User: My target is a SWIM-type domain-containing protein from Thermogladius: MSTAGYCSARDSIRKVLEVSKTVGVVDEQALRRFVKVNVQGADLNTWVYMGPSGDYVIVPGVFCSCSDFTIRVVGRREKCYCKHLVEQVLSEKRGLYRVVDLGSFDEYVKILNEVFTQNLTSTLRKKLYTR

The starting design is a 90-residue minibinder: MSEEQKEAYEYLAEFLMYLSKFLKTKDKKKAKEYKKKVKELYIKIKSKPDPNKKLLVAAAVLIVYLNELDEKYGKGSKFENPEEFEKYFQ

Predicted structure:
Amino acid sequence: MSTAGYCSARDSIRKVLEVSKTVGVVDEQALRRFVKVNVQGADLNTWVYMGPSGDYVIVPGVFCSCSDFTIRVVGRREKCYCKHLVEQVLSEKRGLYRVVDLGSFDEYVKILNEVFTQNLTSTLRKKLYTR
Amino acid sequence: MSEEQKEAYEYLAEFLMYLSKFLKTKDKKKAKEYKKKVKELYIKIKSKPDPNKKLLVAAAVLIVYLNELDEKYGKGSKFENPEEFEKYFQ
Repeated sequence: MSTAGYCSARDSIRKVLEVSKTVGVVDEQALRRFVKVNVQGADLNTWVYMGPSGDYVIVPGVFCSCSDFTIRVVGRREKCYCKHLVEQVLSEKRGLYRVVDLGSFDEYVKILNEVFTQNLTSTLRKKLYTR
Repeated sequence: MSEEQKEAYEYLAEFLMYLSKFLKTKDKKKAKEYKKKVKELYIKIKSKPDPNKKLLVAAAVLIVYLNELDEKYGKGSKFENPEEFEKYFQ
């Protein structure tokens, strides 16, 4: 029994992007919906996608809190990634993302809570709209 | 938000912090220490009220997928008994 482990989202995305003409259209506006979240100057490998259908926590190449990842990637193993994991890679490569440096760990906790319980982080959205 | 809910998300935040440290370090000793912290925090998350098991599933998925990415430290650094985490994916 040479059981397959879980497929690597990182490796699968890398292969797809190398042959980009064989995969679907990338929505450039979606690439602008990504936020890299740092805490007191520390990079915690945490991004947030802020989209029209909801806000999702992303660990690049590993995890997305969206239902497509939970159901089709993890539960049914129909694919190795959701579209947000591909878009995050492209957003980072093209420099289309925003960076937020949270002043406290408590703000980070609050954002995680809001995303997981409400699918919407008003805390993060307010910081992006403040001048 | 309730104190129990706030505490659960404090554990998740710490979990993600140590996971990030694990992903970045090239020091085998530190990787083992961060992995231990991640496992301890998984247990703390499991002990908290978690409607619909959103936190536990996220933590379990991250642990299982981390094992797939942890090639740089060999099999000795992988999380033990991945089957215990996989049962939450059904």

How does it sit?

Model: Its first helix lies along the target helix bearing Phe105, Leu112 and Phe116, and reaches the target's Asp43 loop. Its third helix covers the target's Val62, Phe63 and Phe69, extending to Tyr6. All structures and binding effects here are model predictions, not experimental findings.

User: Do the binder swaps F85A and F89Q push affinity up or down?

Model: Up, by prediction, so this candidate becomes the working design. Position 85, in the fourth helix, has no lasting target contact either way. In the tail, Phe89 only grazes the target's Gly75, whereas Gln89 rests against its Arg14 in a shifted pose. Neither swap can be credited separately.

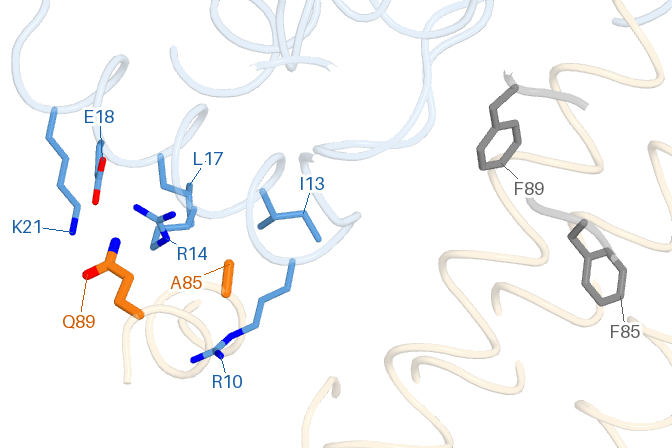
F89Q and F85A near the target's Arg14, with old side chains gray, new ones orange and target residues blue. Throughout, dashed lines are the polar contacts of just the one model drawn; the discussion ignores those that don't recur across predictions.

User: Predict the effect of N52E with K54L on complex formation.

Model: It is predicted to be strongly disfavoured, with no reliable pose. The binder's Asn52 brushes the target's Phe116, while Lys54 leans on that ring and hydrogen-bonds to the target's Asn119. Leucine cannot make that bond, though the added acid could also be responsible.

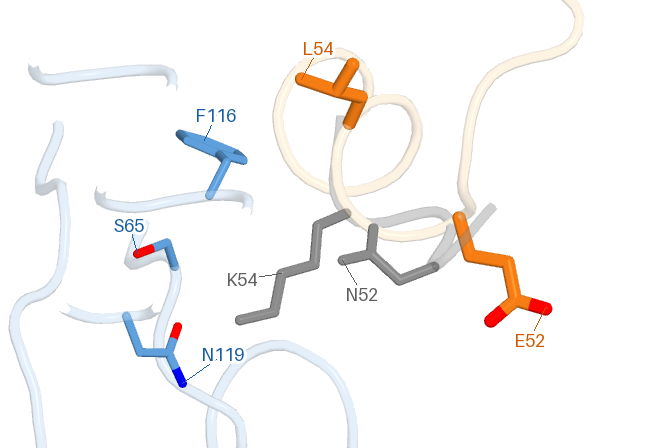
K54L and N52E, overlaid on the earlier pose beside the target's Phe116 and Asn119.

User: Rate Y65N: helps, hurts or neutral?

Model: It hurts badly in the prediction. Tyr65, on the binder's third helix, lies against the target's Ala9, Ile13 and Val62. Asparagine bonds to the Val62 backbone but loses the other two, so it is probably too small for this site.

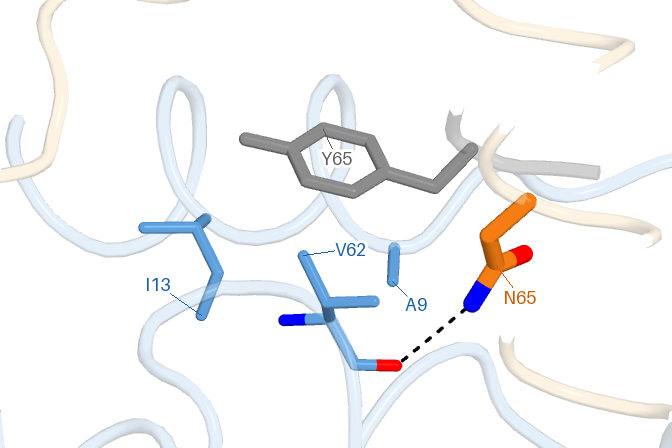
Y65N among the target's Ala9, Ile13 and Val62.

User: Which way does Y65R move affinity?

Model: Predicted affinity rises, and the working design takes Arg65. The pose shifts: arginine keeps tyrosine's contacts with the target's Ala9 and Val62, exchanges Ile13 for Phe69, and hydrogen-bonds to Tyr6, Ser12 and the backbone of Cys7, Gly61 and Val62. The site seems to suit a long chain tipped with hydrogen-bond donors.

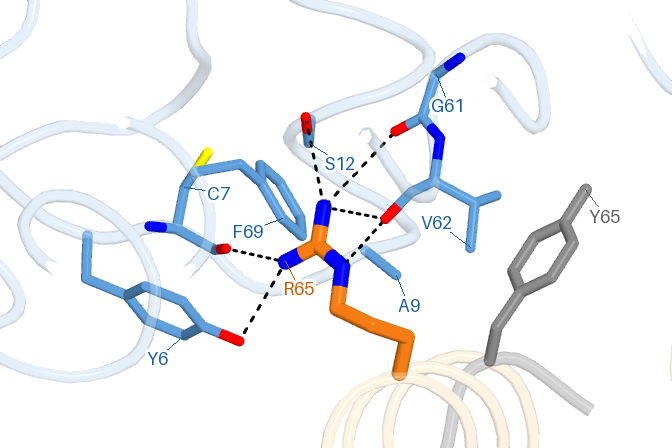
Y65R with the target's Tyr6, Cys7, Ser12, Gly61 and Val62.

User: What does L69E do to complex formation?

Model: The model strongly disfavours it. The binder's Leu69, a turn beyond Arg65, nestles against the target's Ala9, Arg10 and Val62. Glutamate holds none of these, and binder residues Arg65 and Glu68 lose their bonds to the target's Tyr6. This patch appears to need nonpolar cover.

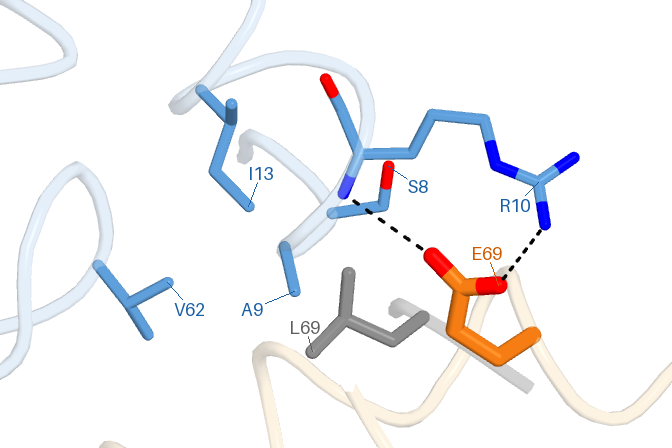
L69E near the target's Ala9, Arg10 and Val62.

User: How would you rate M1L, R65E and L69I together?

Model: They are predicted to hurt severely, leaving no trustworthy pose. The binder's Met1 touches the target's Asn113, and Leu69 covers its Ala9, but both swaps are conservative. I suspect R65E most, since glutamate cannot donate arginine's hydrogen bonds, though this candidate doesn't isolate it.

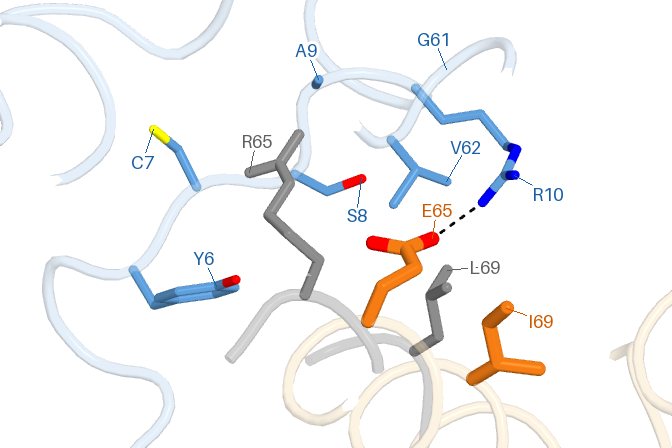
R65E and L69I near the target's Tyr6, Ala9 and Val62.

User: Up or down for E14Y, K24R and E71D?

Model: Neither, the prediction suggests, so the working design stays. On the binder's first helix, Tyr14 meets the target's Phe105 as glutamate does, and Arg24 preserves lysine's salt bridge to the target's Asp43, though not its backbone bond. Binder position 71 stays disengaged.

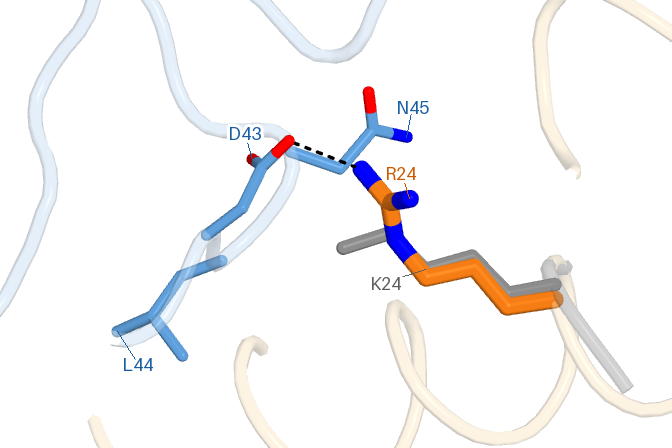
K24R beside the target's Asp43, Leu44 and Asn45.

User: Does L69D favour or disfavour the complex?

Model: It is expected to disfavour it heavily. Aspartate hydrogen-bonds to the target's Ser8 and the backbone of Ala9 and Arg10, but drops leucine's contact with Val62. The pose moves, and the binder's Arg65 loses the target's Tyr6 and its packing on Val62. New polar bonds apparently cannot repay the lost nonpolar fit.

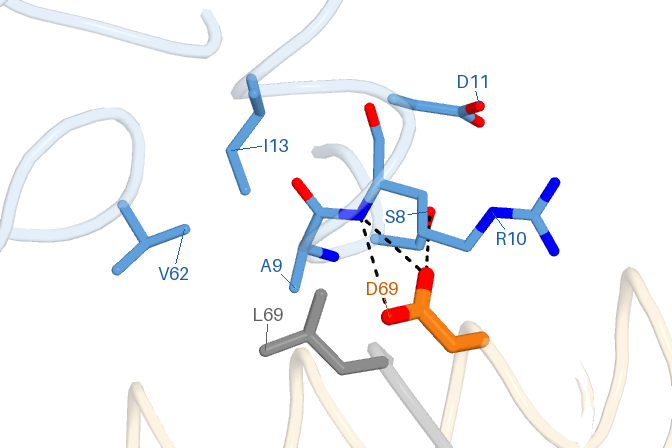
L69D with the target's Ser8, Ala9, Arg10 and Val62.

User: Do K6Y, Y9F and E71I help or hurt?

Model: They help, as modelled, and all three enter the working design. The binder's Lys6 hardly reaches the target's Val109, while tyrosine lies across Val109 and Asn113. Binder Phe9 keeps tyrosine's contacts with the target's Leu112, Asn113, Phe116 and Thr117, and position 71 remains free. The binder's Glu10 also no longer sits near the like-charged target Asp106. Fuller coverage of this helix may explain the gain, but no swap is isolated.

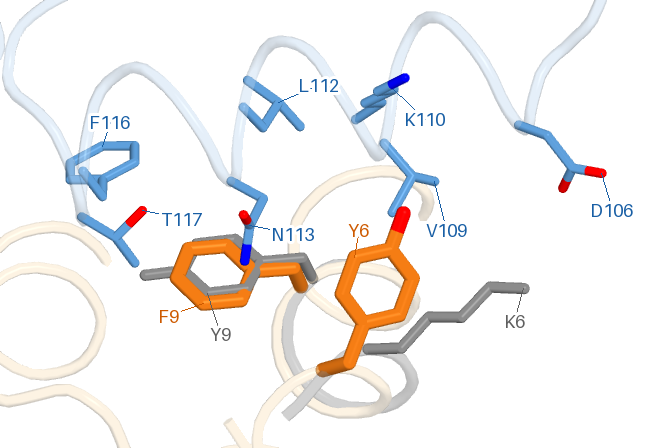
Y9F and K6Y along the target's Val109, Leu112, Asn113 and Phe116.

User: Where do R65Y, E68D and E86K send affinity?

Model: Sharply down in the model, which finds no dependable pose. Restoring the binder's Tyr65 gives up arginine's network, and Asp68 may be too short for glutamate's bonds to the target's Tyr6 and Ala9 backbone. Binder Glu86 has no stable partner to lose. The blame can't be divided.

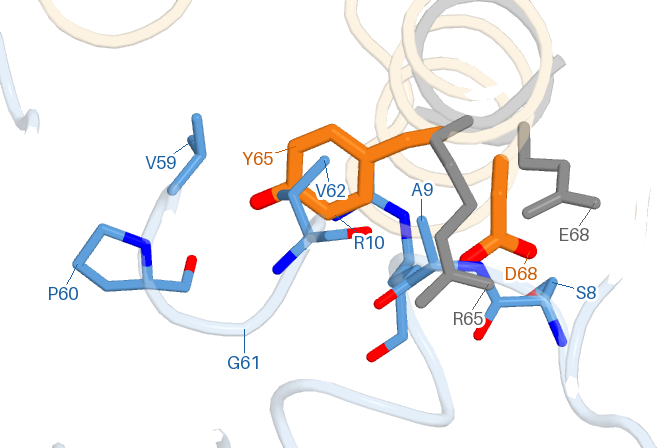
R65Y and E68D, overlaid on the earlier pose near the target's Ser8, Ala9 and Val62.

User: Predict complex formation with E68R alone.

Model: It is computed to be much less favourable. Arginine still touches the target's Tyr6 and Ser8 but loses glutamate's bonds to Tyr6 and the Ala9 backbone. The binder's Arg65 also lets go of Tyr6. This loop likely wants a hydrogen-bond acceptor here, and a positive charge beside Arg65 may add repulsion.

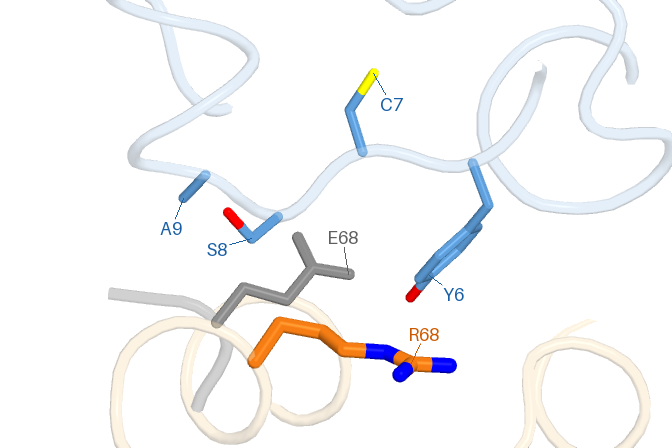
E68R against the target's Tyr6, Ser8 and Ala9.

User: And your rating for R65E by itself?

Model: It is predicted to hurt greatly. Glutamate retains none of arginine's contacts around the target's Tyr6 and Val62, plausibly because backbone carbonyls there need donors. The pose shifts, and even the binder's Leu12 and Leu16 slip off the target's Leu112 and Tyr108, respectively.

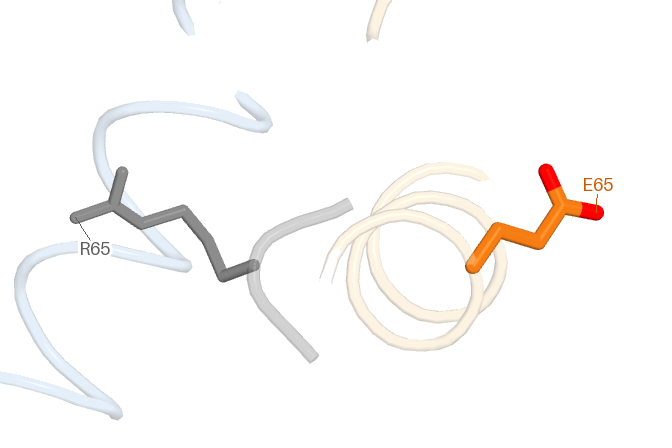
R65E, with the old binder laid onto the new pose and no target residue near enough to draw.

User: Do Y6H, E14F and V61H raise or lower affinity?

Model: Predicted affinity holds about level, and the working design is unchanged. Binder His6 keeps the target's Val109 but loses Asn113, while Phe14 settles on the target's Phe105, which glutamate only skims. Binder His61 trades valine's contacts with the target's Phe63 and Phe69 for Thr70, retaining Val74. Gains and losses may cancel.

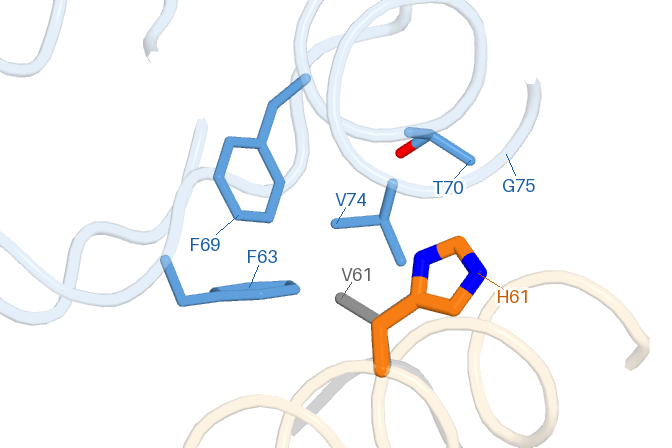
V61H among the target's Phe63, Phe69, Thr70 and Val74.

User: How does the complex fare with K54I, P82R and K87H?

Model: Far worse, by prediction. Binder Ile54 engages the target's Phe116 more than lysine does, Arg82 loses proline's faint touch on the target's Arg77, and position 87 stays unengaged. The binder's Ser20 also loses a bond to the target's Asp43 backbone. These small changes don't explain so large a drop.

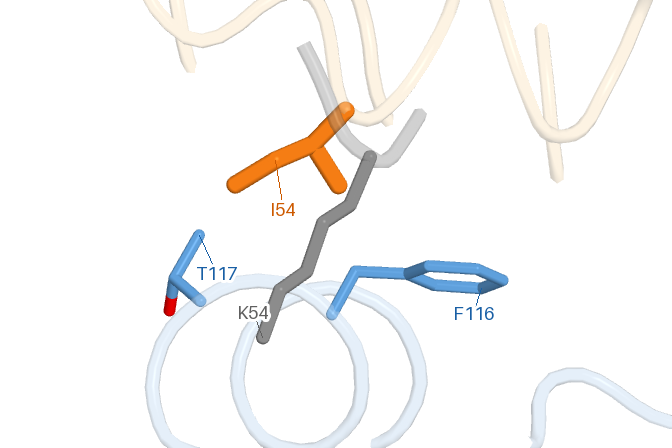
K54I beside the target's Phe116 and Thr117.

User: Helpful, harmful or neutral: R65H with P82K?

Model: Very harmful in the prediction, with no convincing pose. Histidine is probably too short to bridge the target's Tyr6 loop and Val62 as the binder's Arg65 does. Replacing binder Pro82, near the target's Arg77, could also contribute.

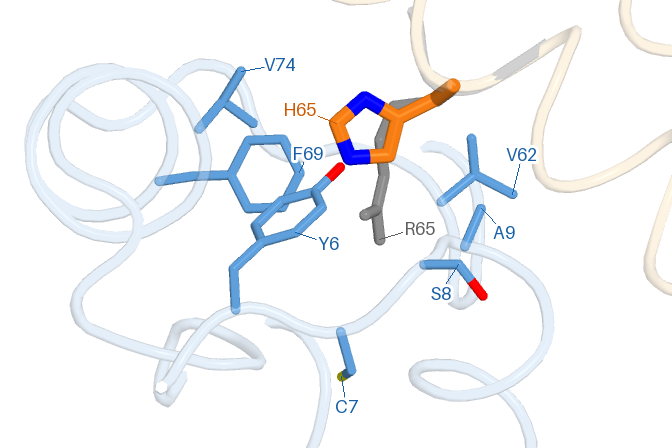
R65H, overlaid on the earlier pose near the target's Tyr6, Val62 and Phe69.

User: Does affinity climb or fall with F9Y and K87A?

Model: Modelled affinity falls steeply. Binder Tyr9 meets the same target residues as phenylalanine, and position 87 has no regular partner either way. The pose shifts, parting the binder's Tyr6 from the target's Asn113 and its Leu16 from Tyr108. Earlier working designs accommodate Tyr9, so the cause is unclear.

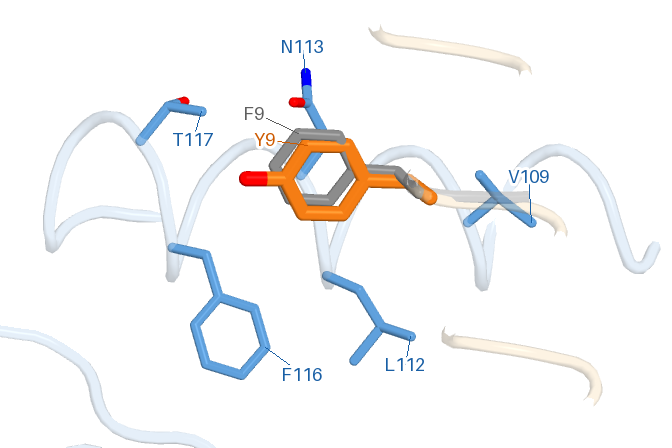
F9Y against the target's Leu112, Asn113, Phe116 and Thr117.

User: What do you expect for complex formation with E86G?

Model: It is predicted to be essentially unaffected, so the swap isn't kept. Neither residue at this fourth-helix position engages the target. The binder's Leu16 loses the target's Tyr108, and its Ser20 the Asp43 backbone, suggesting those contacts are dispensable.

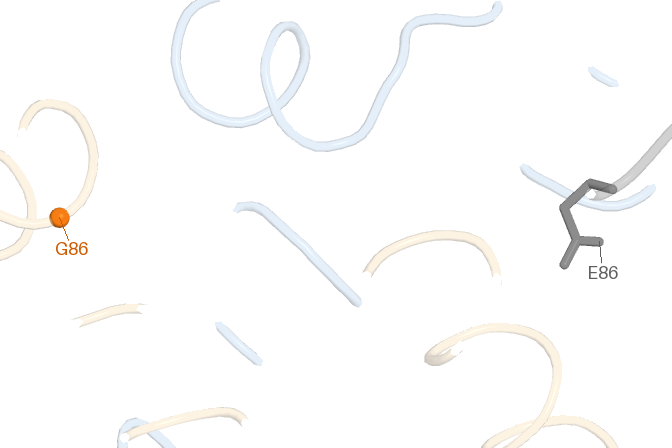
E86G, with the old binder laid onto the new pose and no target residue close enough to show.

User: Which design comes out best overall?

Model: The working design carrying K6Y, Y9F, Y65R, E71I, F85A and F89Q. It is predicted to bind far better than the start, with a confidently modelled interface: MSEEQYEAFEYLAEFLMYLSKFLKTKDKKKAKEYKKKVKELYIKIKSKPDPNKKLLVAAAVLIVRLNELDIKYGKGSKFENPEEAEKYQQ

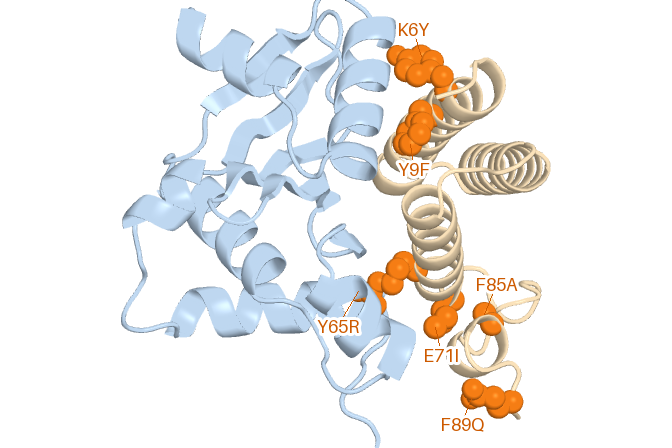
The final complex, with the target pale blue, the binder pale orange and side chains differing from the start as orange spheres.

User: What does this target want from a binder?

Model: The predictions favour three neighbours on the binder's third helix. Arg65 supplies reach and hydrogen-bond donors between the target's Tyr6 loop and Val62. Glu68 bonds to that same loop, and Leu69 gives nonpolar cover to the target's Ala9 and Arg10. Nearby, the binder's Ala58, Val61 and Leu62 gather around the target's Phe63.

On the binder's first helix, the favoured design uses aromatics at 6 and 9 and nonpolar residues at 12, 13 and 16 to cover the target from Phe105 to Thr117. A positive residue at binder position 24 pairs with the target's Asp43.

The predictions argue against short or acidic residues at binder position 65, arginine at 68 and acids at 69, even where new hydrogen bonds appear. Swaps at binder positions 54, 82 and 87 warrant caution, though their poor predicted results all come in combination with other changes.